# Changes to a nanobody against a bacterial DUF2442 domain-containing protein

Target, a bacterial DUF2442 domain-containing protein: MYLAVKEVKPLRDYQLELTFENGEKRIFDMKPYLDKGIYKELKDENKFKTVRISFDSIEWCNQADIDPEFLYKKSVECVLQ

Starting nanobody, numbered sequentially along the chain: DVQLVESGGGLVQPGGSLRLSCAASGFTFSEKYMSWFRQAPGKEREFIGAISDIFDYPYYADSEKGRFTISRDNSKNTLYLQMNSLRPEDTAVYYCAAASSWRVRTEEDLDYWGQGTLVTVSS

Here is the predicted structure of the unmutated complex.
Amino acid sequence: MYLAVKEVKPLRDYQLELTFENGEKRIFDMKPYLDKGIYKELKDENKFKTVRISFDSIEWCNQADIDPEFLYKKSVECVLQ
Amino acid sequence: DVQLVESGGGLVQPGGSLRLSCAASGFTFSEKYMSWFRQAPGKEREFIGAISDIFDYPYYADSEKGRFTISRDNSKNTLYLQMNSLRPEDTAVYYCAAASSWRVRTEEDLDYWGQGTLVTVSS
């Protein structure tokens, strides 16, 4: 079972702020994946910034997407400072 | 031309193991989500698990109890399903499938299908 992603915000340094359907806000670092397949195109910051919510997860303009279970598992909780 | 060809099915005794293979051609293998489904006689096709193209990370249906392992070998364009501790209820036709989208848990969202390989678990 996965938690749906309700909001996504592209940040600096290829980071994504994700809000999941349970209200958690988490940071997902895209950098480890930018050398893989279709995700190489996202090194272009203009393409990286196209990220949007799609089908309970996220998608970029080049149709790259990520499984929401993976996003939750590999993200870290935002700590209020 | 896209082809997915399953192999490795057959007759096996309860408690046994099988390794299924899915040979892929006609697309860039490392850029697809790949999944396994099965269909037992008289039942709907059910999702077993998938592996994503971004990170070689397998994920499985909630009903799976850790007896099955999905892996892929990009150098051979081959997807694998290792099945251990087989039971009679695992008897089914096993299919591999591919999609460009993470949505590989629902058969309607898959772009390509193999023809299937029969696994029979019986004493």

All structures and outcomes were computed, and none was measured by experiment.

## Trial 1: S101→G

The S101→G variant showed essentially unchanged predicted binding. Serine and glycine at this CDR3 position both only grazed target D65, so the hydroxyl seemed to contribute little. The starting design remained the baseline.

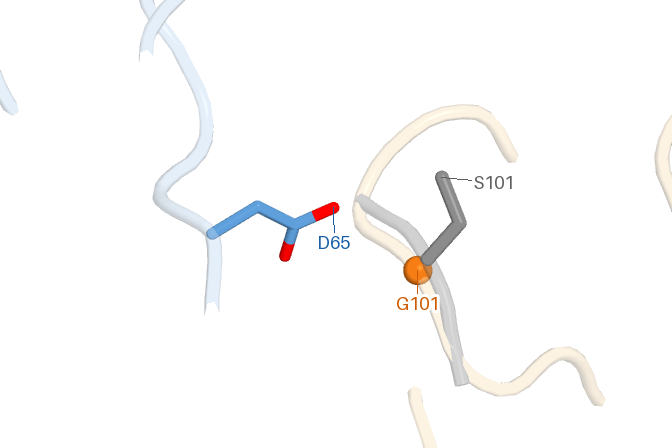
S101→G near target D65, with the old side chain gray, the new one orange and target residues blue. In every panel, a dashed line is a polar contact in that particular model; the text counts only contacts that most of the models share.

## Trial 2: I54→G and F55→I

Following I54→G and F55→I, the binder was predicted to bind far less tightly. In CDR2, I54 had rested against target Y33 and Y39, and F55 against target Y33, I66 and F70. The variant could not be placed reliably. Loss of nonpolar surface was a plausible cause, though neither change was isolated.

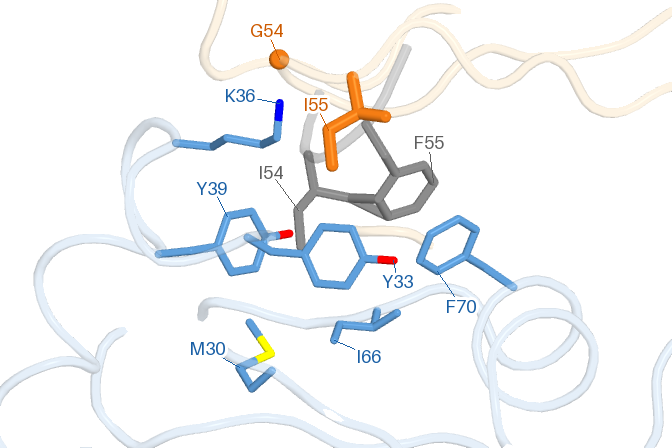
I54→G and F55→I laid onto the earlier pose, near target Y33, Y39, I66 and F70.

## Trial 3: I54→F

Judged against the baseline, I54→F conferred diminished predicted binding. Isoleucine had met target Y33 and Y39, whereas the phenylalanine variant's placement was uncertain. Both side chains are hydrophobic, which suggested that size or shape also mattered.

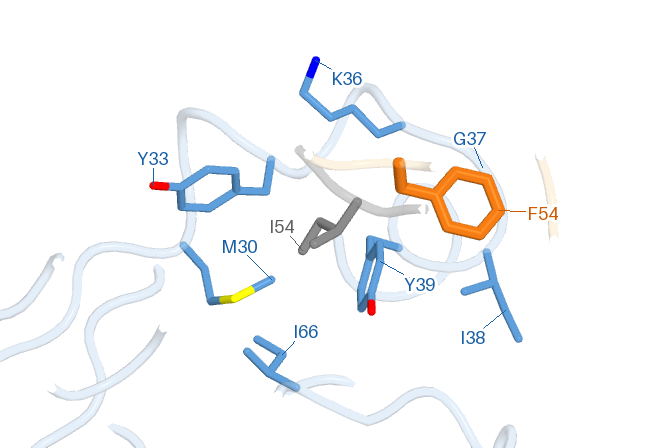
I54→F near target Y33, K36, G37, I38 and Y39.

## Trial 4: F55→V

When F55→V was introduced into the baseline, predicted binding held about steady. Valine kept the contacts with target Y33 and F70 but lost target I66, so an aromatic ring appeared dispensable here. The change was not kept.

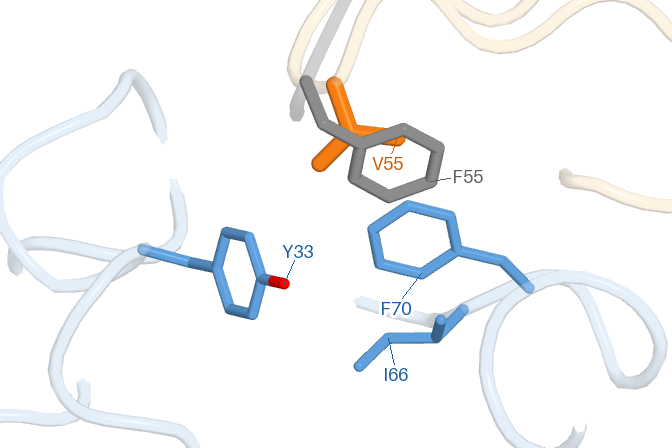
F55→V beside target Y33, I66 and F70.

## Trial 5: S101→Q and R105→K

Where S101→Q and R105→K were made, predicted affinity fell sharply. In CDR3, S101 had brushed target D65, and R105 had formed salt bridges with target D67 and E69. No dependable binding mode emerged. Lysine may have spanned the two carboxylates less well than arginine's broad guanidinium group, or glutamine may have crowded the loop.

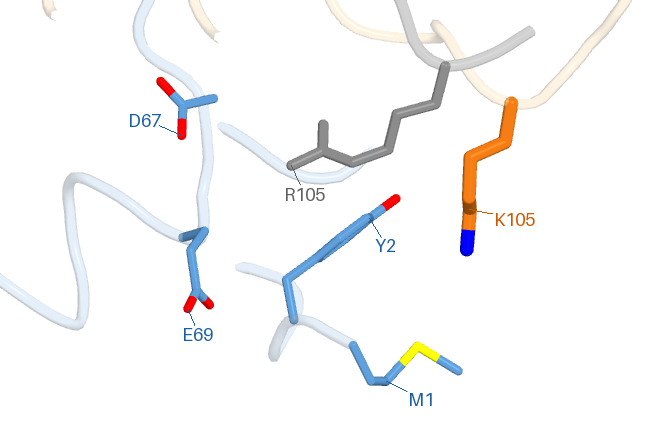
R105→K near target M1, Y2, D67 and E69.

## Trial 6: I54→L and S101→R

The variant with I54→L and S101→R showed reduced predicted binding. Its position on the target was unresolved. Leucine's different branching could have disturbed the fit against target Y33 and Y39, or arginine could have been too large for serine's place near target D65, despite the complementary charge.

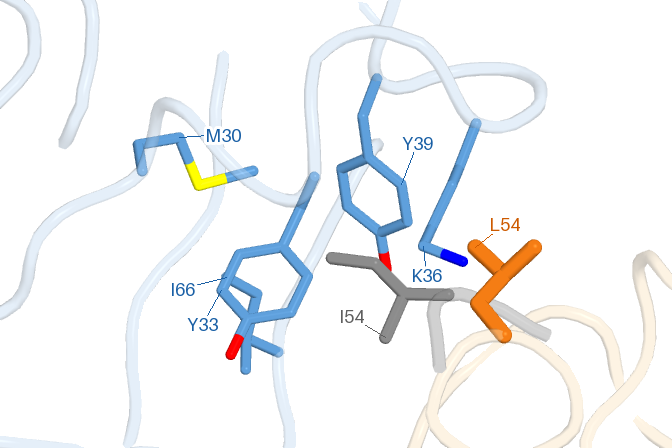
I54→L near target Y33, K36, Y39 and I66.

## Trial 7: Y59→V and S100→I

Following Y59→V and S100→I, the binder was expected to bind much less tightly. Y59 in CDR2 had lain against target D67 and hydrogen-bonded to it, while S100 in CDR3 had only skimmed target D65. The new contacts could not be established. Both changes replaced a hydroxyl-bearing residue with a nonpolar one beside an acidic surface, a possible mismatch.

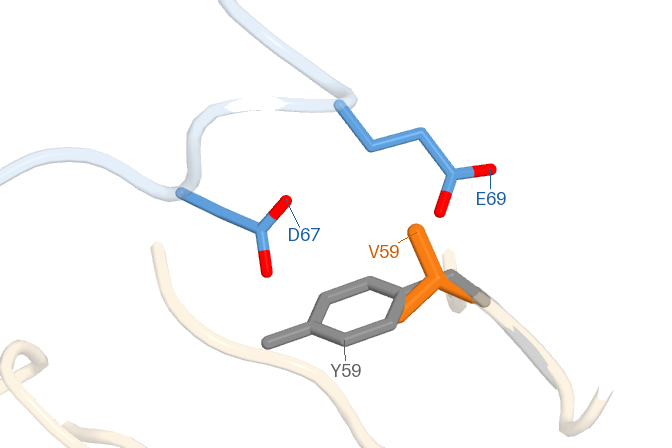
Y59→V laid onto the earlier pose, near target D67 and E69.

## Trial 8: D53→R

Judged against the baseline, D53→R conferred improved predicted binding. The CDR2 aspartate had made only marginal contact with target Y39, whereas arginine formed a salt bridge with target D65. This charge pairing apparently outweighed losses elsewhere: binder Y33 gave up its hydrogen bond to the target D65 backbone, and binder W102 lost contact with target F55 and I66. The variant became the baseline.

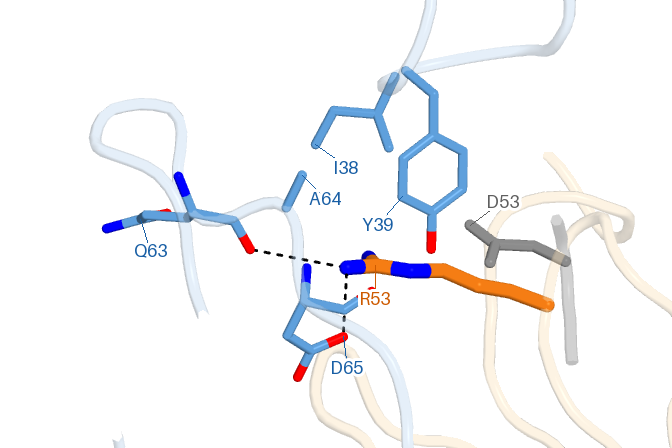
D53→R near target Y39, Q63, A64 and D65.

## Trial 9: F55→L and Y57→W

When F55→L and Y57→W were introduced into the baseline, predicted binding improved. Leucine retained target Y33, Y39 and F70 but lost I66. Also in CDR2, tryptophan kept target F70 and K73 and exchanged E69 for K74. Binder I54 gained target I38, while binder Y59 and R105 lost their respective contact and salt bridge with target E69.

The larger indole may have better covered the target's phenylalanine and lysine chains, but the two changes were not separated. Both were carried forward.

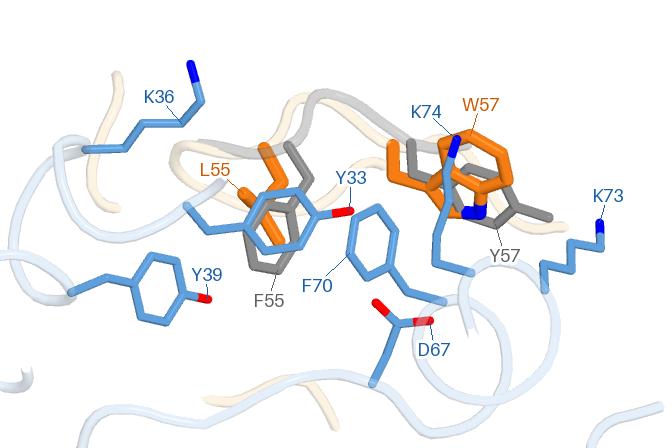
F55→L and Y57→W near target Y33, Y39, F70, K73 and K74.

## Trial 10: W57→Y and W102→S

Where W57→Y and W102→S were made, modelled affinity dropped steeply. W57 had met target F70, K73 and K74. W102 in CDR3 had contacted target Y2, D56, S57, D65, D67 and P68, with its backbone hydrogen-bonded to D65. The variant had no trustworthy placement. Since tyrosine had served at position 57 earlier, removing the broad W102 ring was the likelier cause, though unproven.

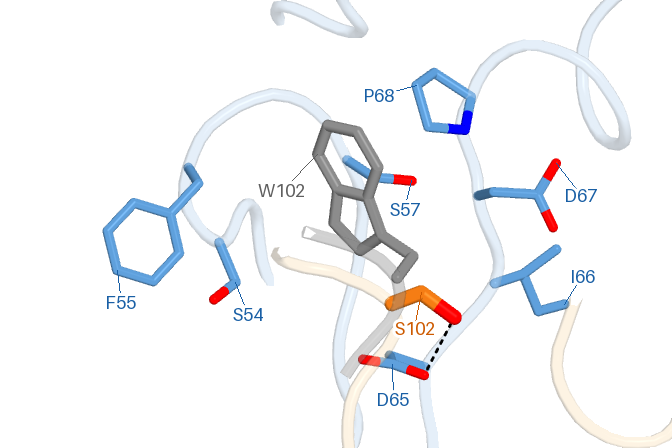
W102→S near target S57, D65, D67 and P68.

## Trial 11: R103→M

The R103→M variant showed reduced predicted binding. Both arginine and methionine lay against target F55 from this CDR3 position, so the contacts did not explain the decline.

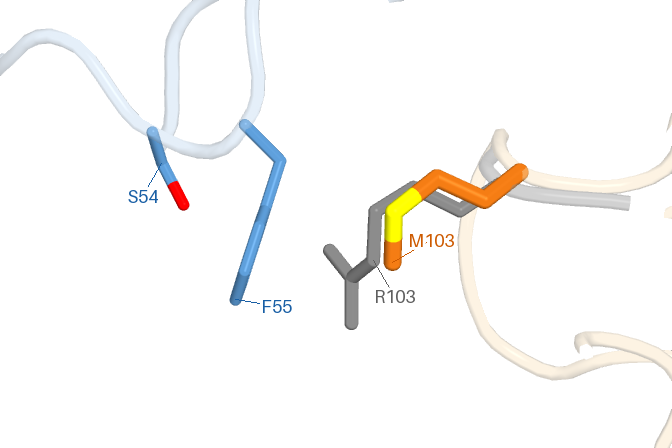
R103→M beside target S54 and F55.

## Trial 12: I54→S and W57→L

Following I54→S and W57→L, the binder was predicted to bind far more weakly. I54 had fitted along target K36, G37, I38 and Y39, and W57 along target F70, K73 and K74. The resulting complex was too uncertain to read, but smaller side chains probably covered both patches less well.

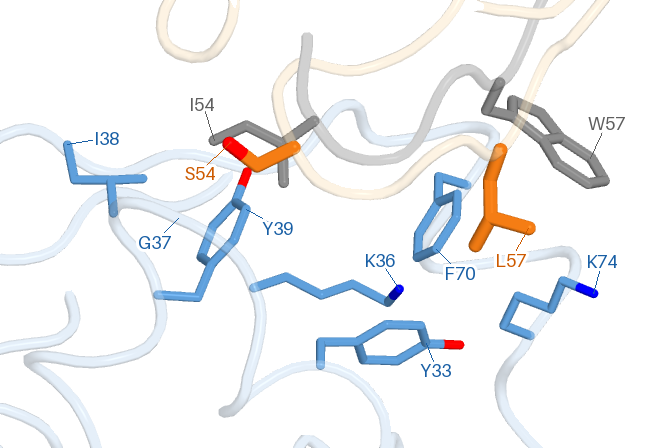
I54→S and W57→L near target K36, G37, I38, Y39, F70 and K74.

## Trial 13: P58→T and D109→Y

Judged against the baseline, P58→T and D109→Y conferred no appreciable change in predicted binding. Position 58 in CDR2 had no consistent target contact either way, and position 109 in CDR3 acquired only a glancing one with target F55. Binder W102 regained target I66, and binder R105 regained salt bridges with target D67 and E69, without evident benefit. Neither change was kept.

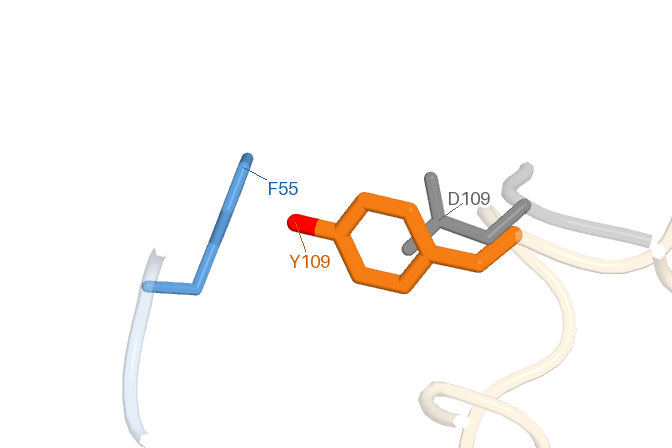
D109→Y near target F55.

## Trial 14: S101→G

When S101→G was introduced into the current baseline, predicted binding improved. Glycine, like serine, only grazed target D65, but binder R105 recovered salt bridges with target D67 and E69, while binder W57 lost target K73.

Glycine's flexibility may have let CDR3 settle differently, an option perhaps unneeded in trial 1, whose baseline already had both bridges. They had also returned without benefit in trial 13, however, so they were at most a partial explanation. The change joined the baseline.

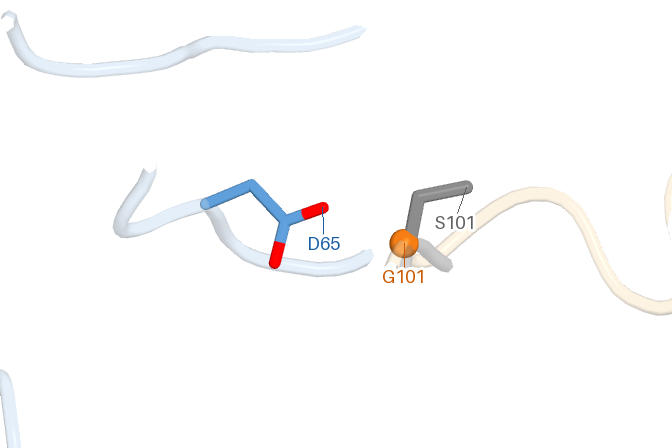
S101→G beside target D65.

## Trial 15: E31→D

Where E31→D was made, predicted affinity was roughly preserved. Neither acidic residue engaged the target consistently from this CDR1 position, so shortening the side chain presumably mattered little. The baseline retained E31.

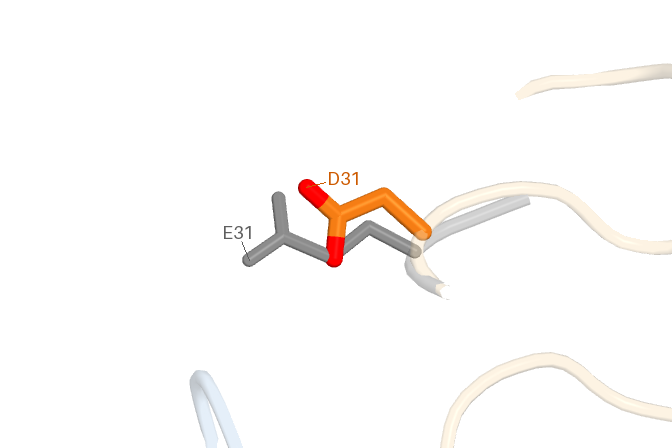
E31→D, with no target residue close enough to be drawn.

## Trial 16: R53→K

The R53→K variant showed about the same predicted binding. Lysine kept the salt bridge with target D65 but lacked arginine's hydrogen bond to the target Q63 backbone, and binder Y33 lost its packing against target D65. Positive charge therefore seemed the main requirement at position 53. Arginine stayed in the baseline.

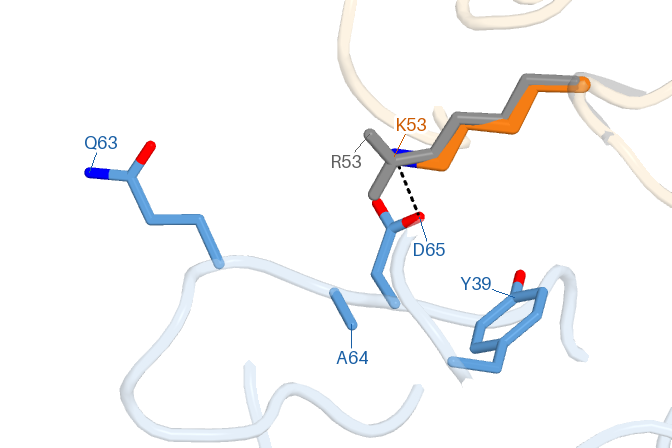
R53→K near target Y39, Q63, A64 and D65.

## Trial 17: R53→E and L55→G

Following R53→E and L55→G, the binder was expected to bind far less tightly. No reliable arrangement was found. Glutamate may have been repelled by target D65, arginine's former partner, and glycine offered no side chain to replace leucine against target Y33, Y39 and F70. Either change could have been responsible.

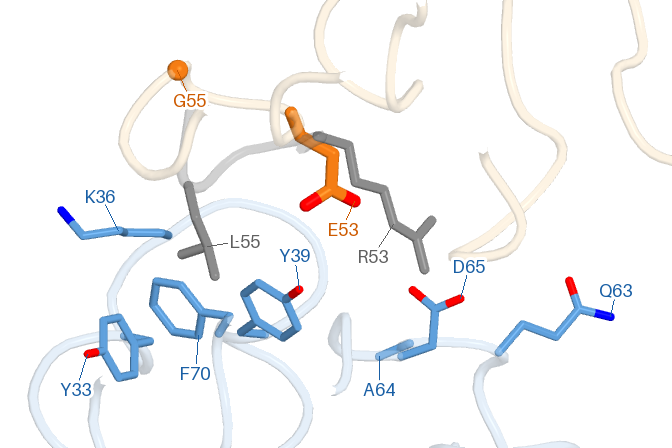
R53→E and L55→G laid onto the earlier pose, near target Y33, Y39, Q63, D65 and F70.

## Trial 18: W57→L

Judged against the baseline, W57→L conferred greatly diminished predicted binding. Leucine kept target F70 but met K73 instead of K74. Binder R105 lost its salt bridge with target D67, although binder Y33 gained target D67 and binder W102 gained target F55. This single change suggested that position 57 needed a broad aromatic face, beyond hydrophobicity alone. Tryptophan was retained.

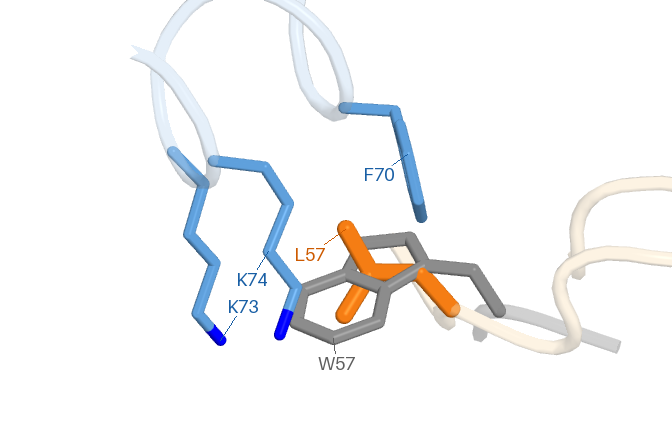
W57→L beside target F70, K73 and K74.

## The design with D53→R, F55→L, Y57→W and S101→G

The best design was the baseline set in trial 14. It had a confidently modelled interface and was predicted to bind far better than the starting nanobody.

Final sequence: DVQLVESGGGLVQPGGSLRLSCAASGFTFSEKYMSWFRQAPGKEREFIGAISRILDWPYYADSEKGRFTISRDNSKNTLYLQMNSLRPEDTAVYYCAAASGWRVRTEEDLDYWGQGTLVTVSS

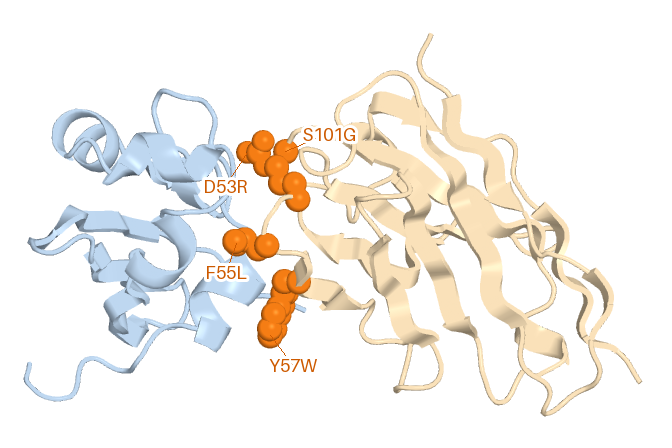
The whole final complex, with the target pale blue, the binder pale orange and side chains that differ from the start as orange spheres.

## What the predictions favored for this target

Along the target's acidic stretch, the predictions favored positive charge: arginine or lysine at binder position 53 for target D65, and binder R105 for target D67 and E69. Binder Y33, Y59 and the broad ring of W102 also lined this stretch, although positions 59, 102 and 105 were changed only in pairs and position 33 never. Nearby, glycine at binder position 101 matched or bettered serine, and arginine at 103 was preferred to methionine.

Against the target's nonpolar patches, they favored isoleucine at binder position 54 for target K36 through Y39, a hydrophobic residue at 55 for target Y33 and F70, and an aromatic residue at 57 for target F70 and its neighboring lysines. Position 55 accepted phenylalanine, valine or leucine, and L55 with W57 was the best pairing tried.

The clearest things to avoid in the binder were leucine at 57, phenylalanine at 54 and methionine at 103, each of which weakened predicted binding alone. Paired changes also cautioned against negative charge at 53, very small residues at 54, 55 or 102, and bulky ones at 101.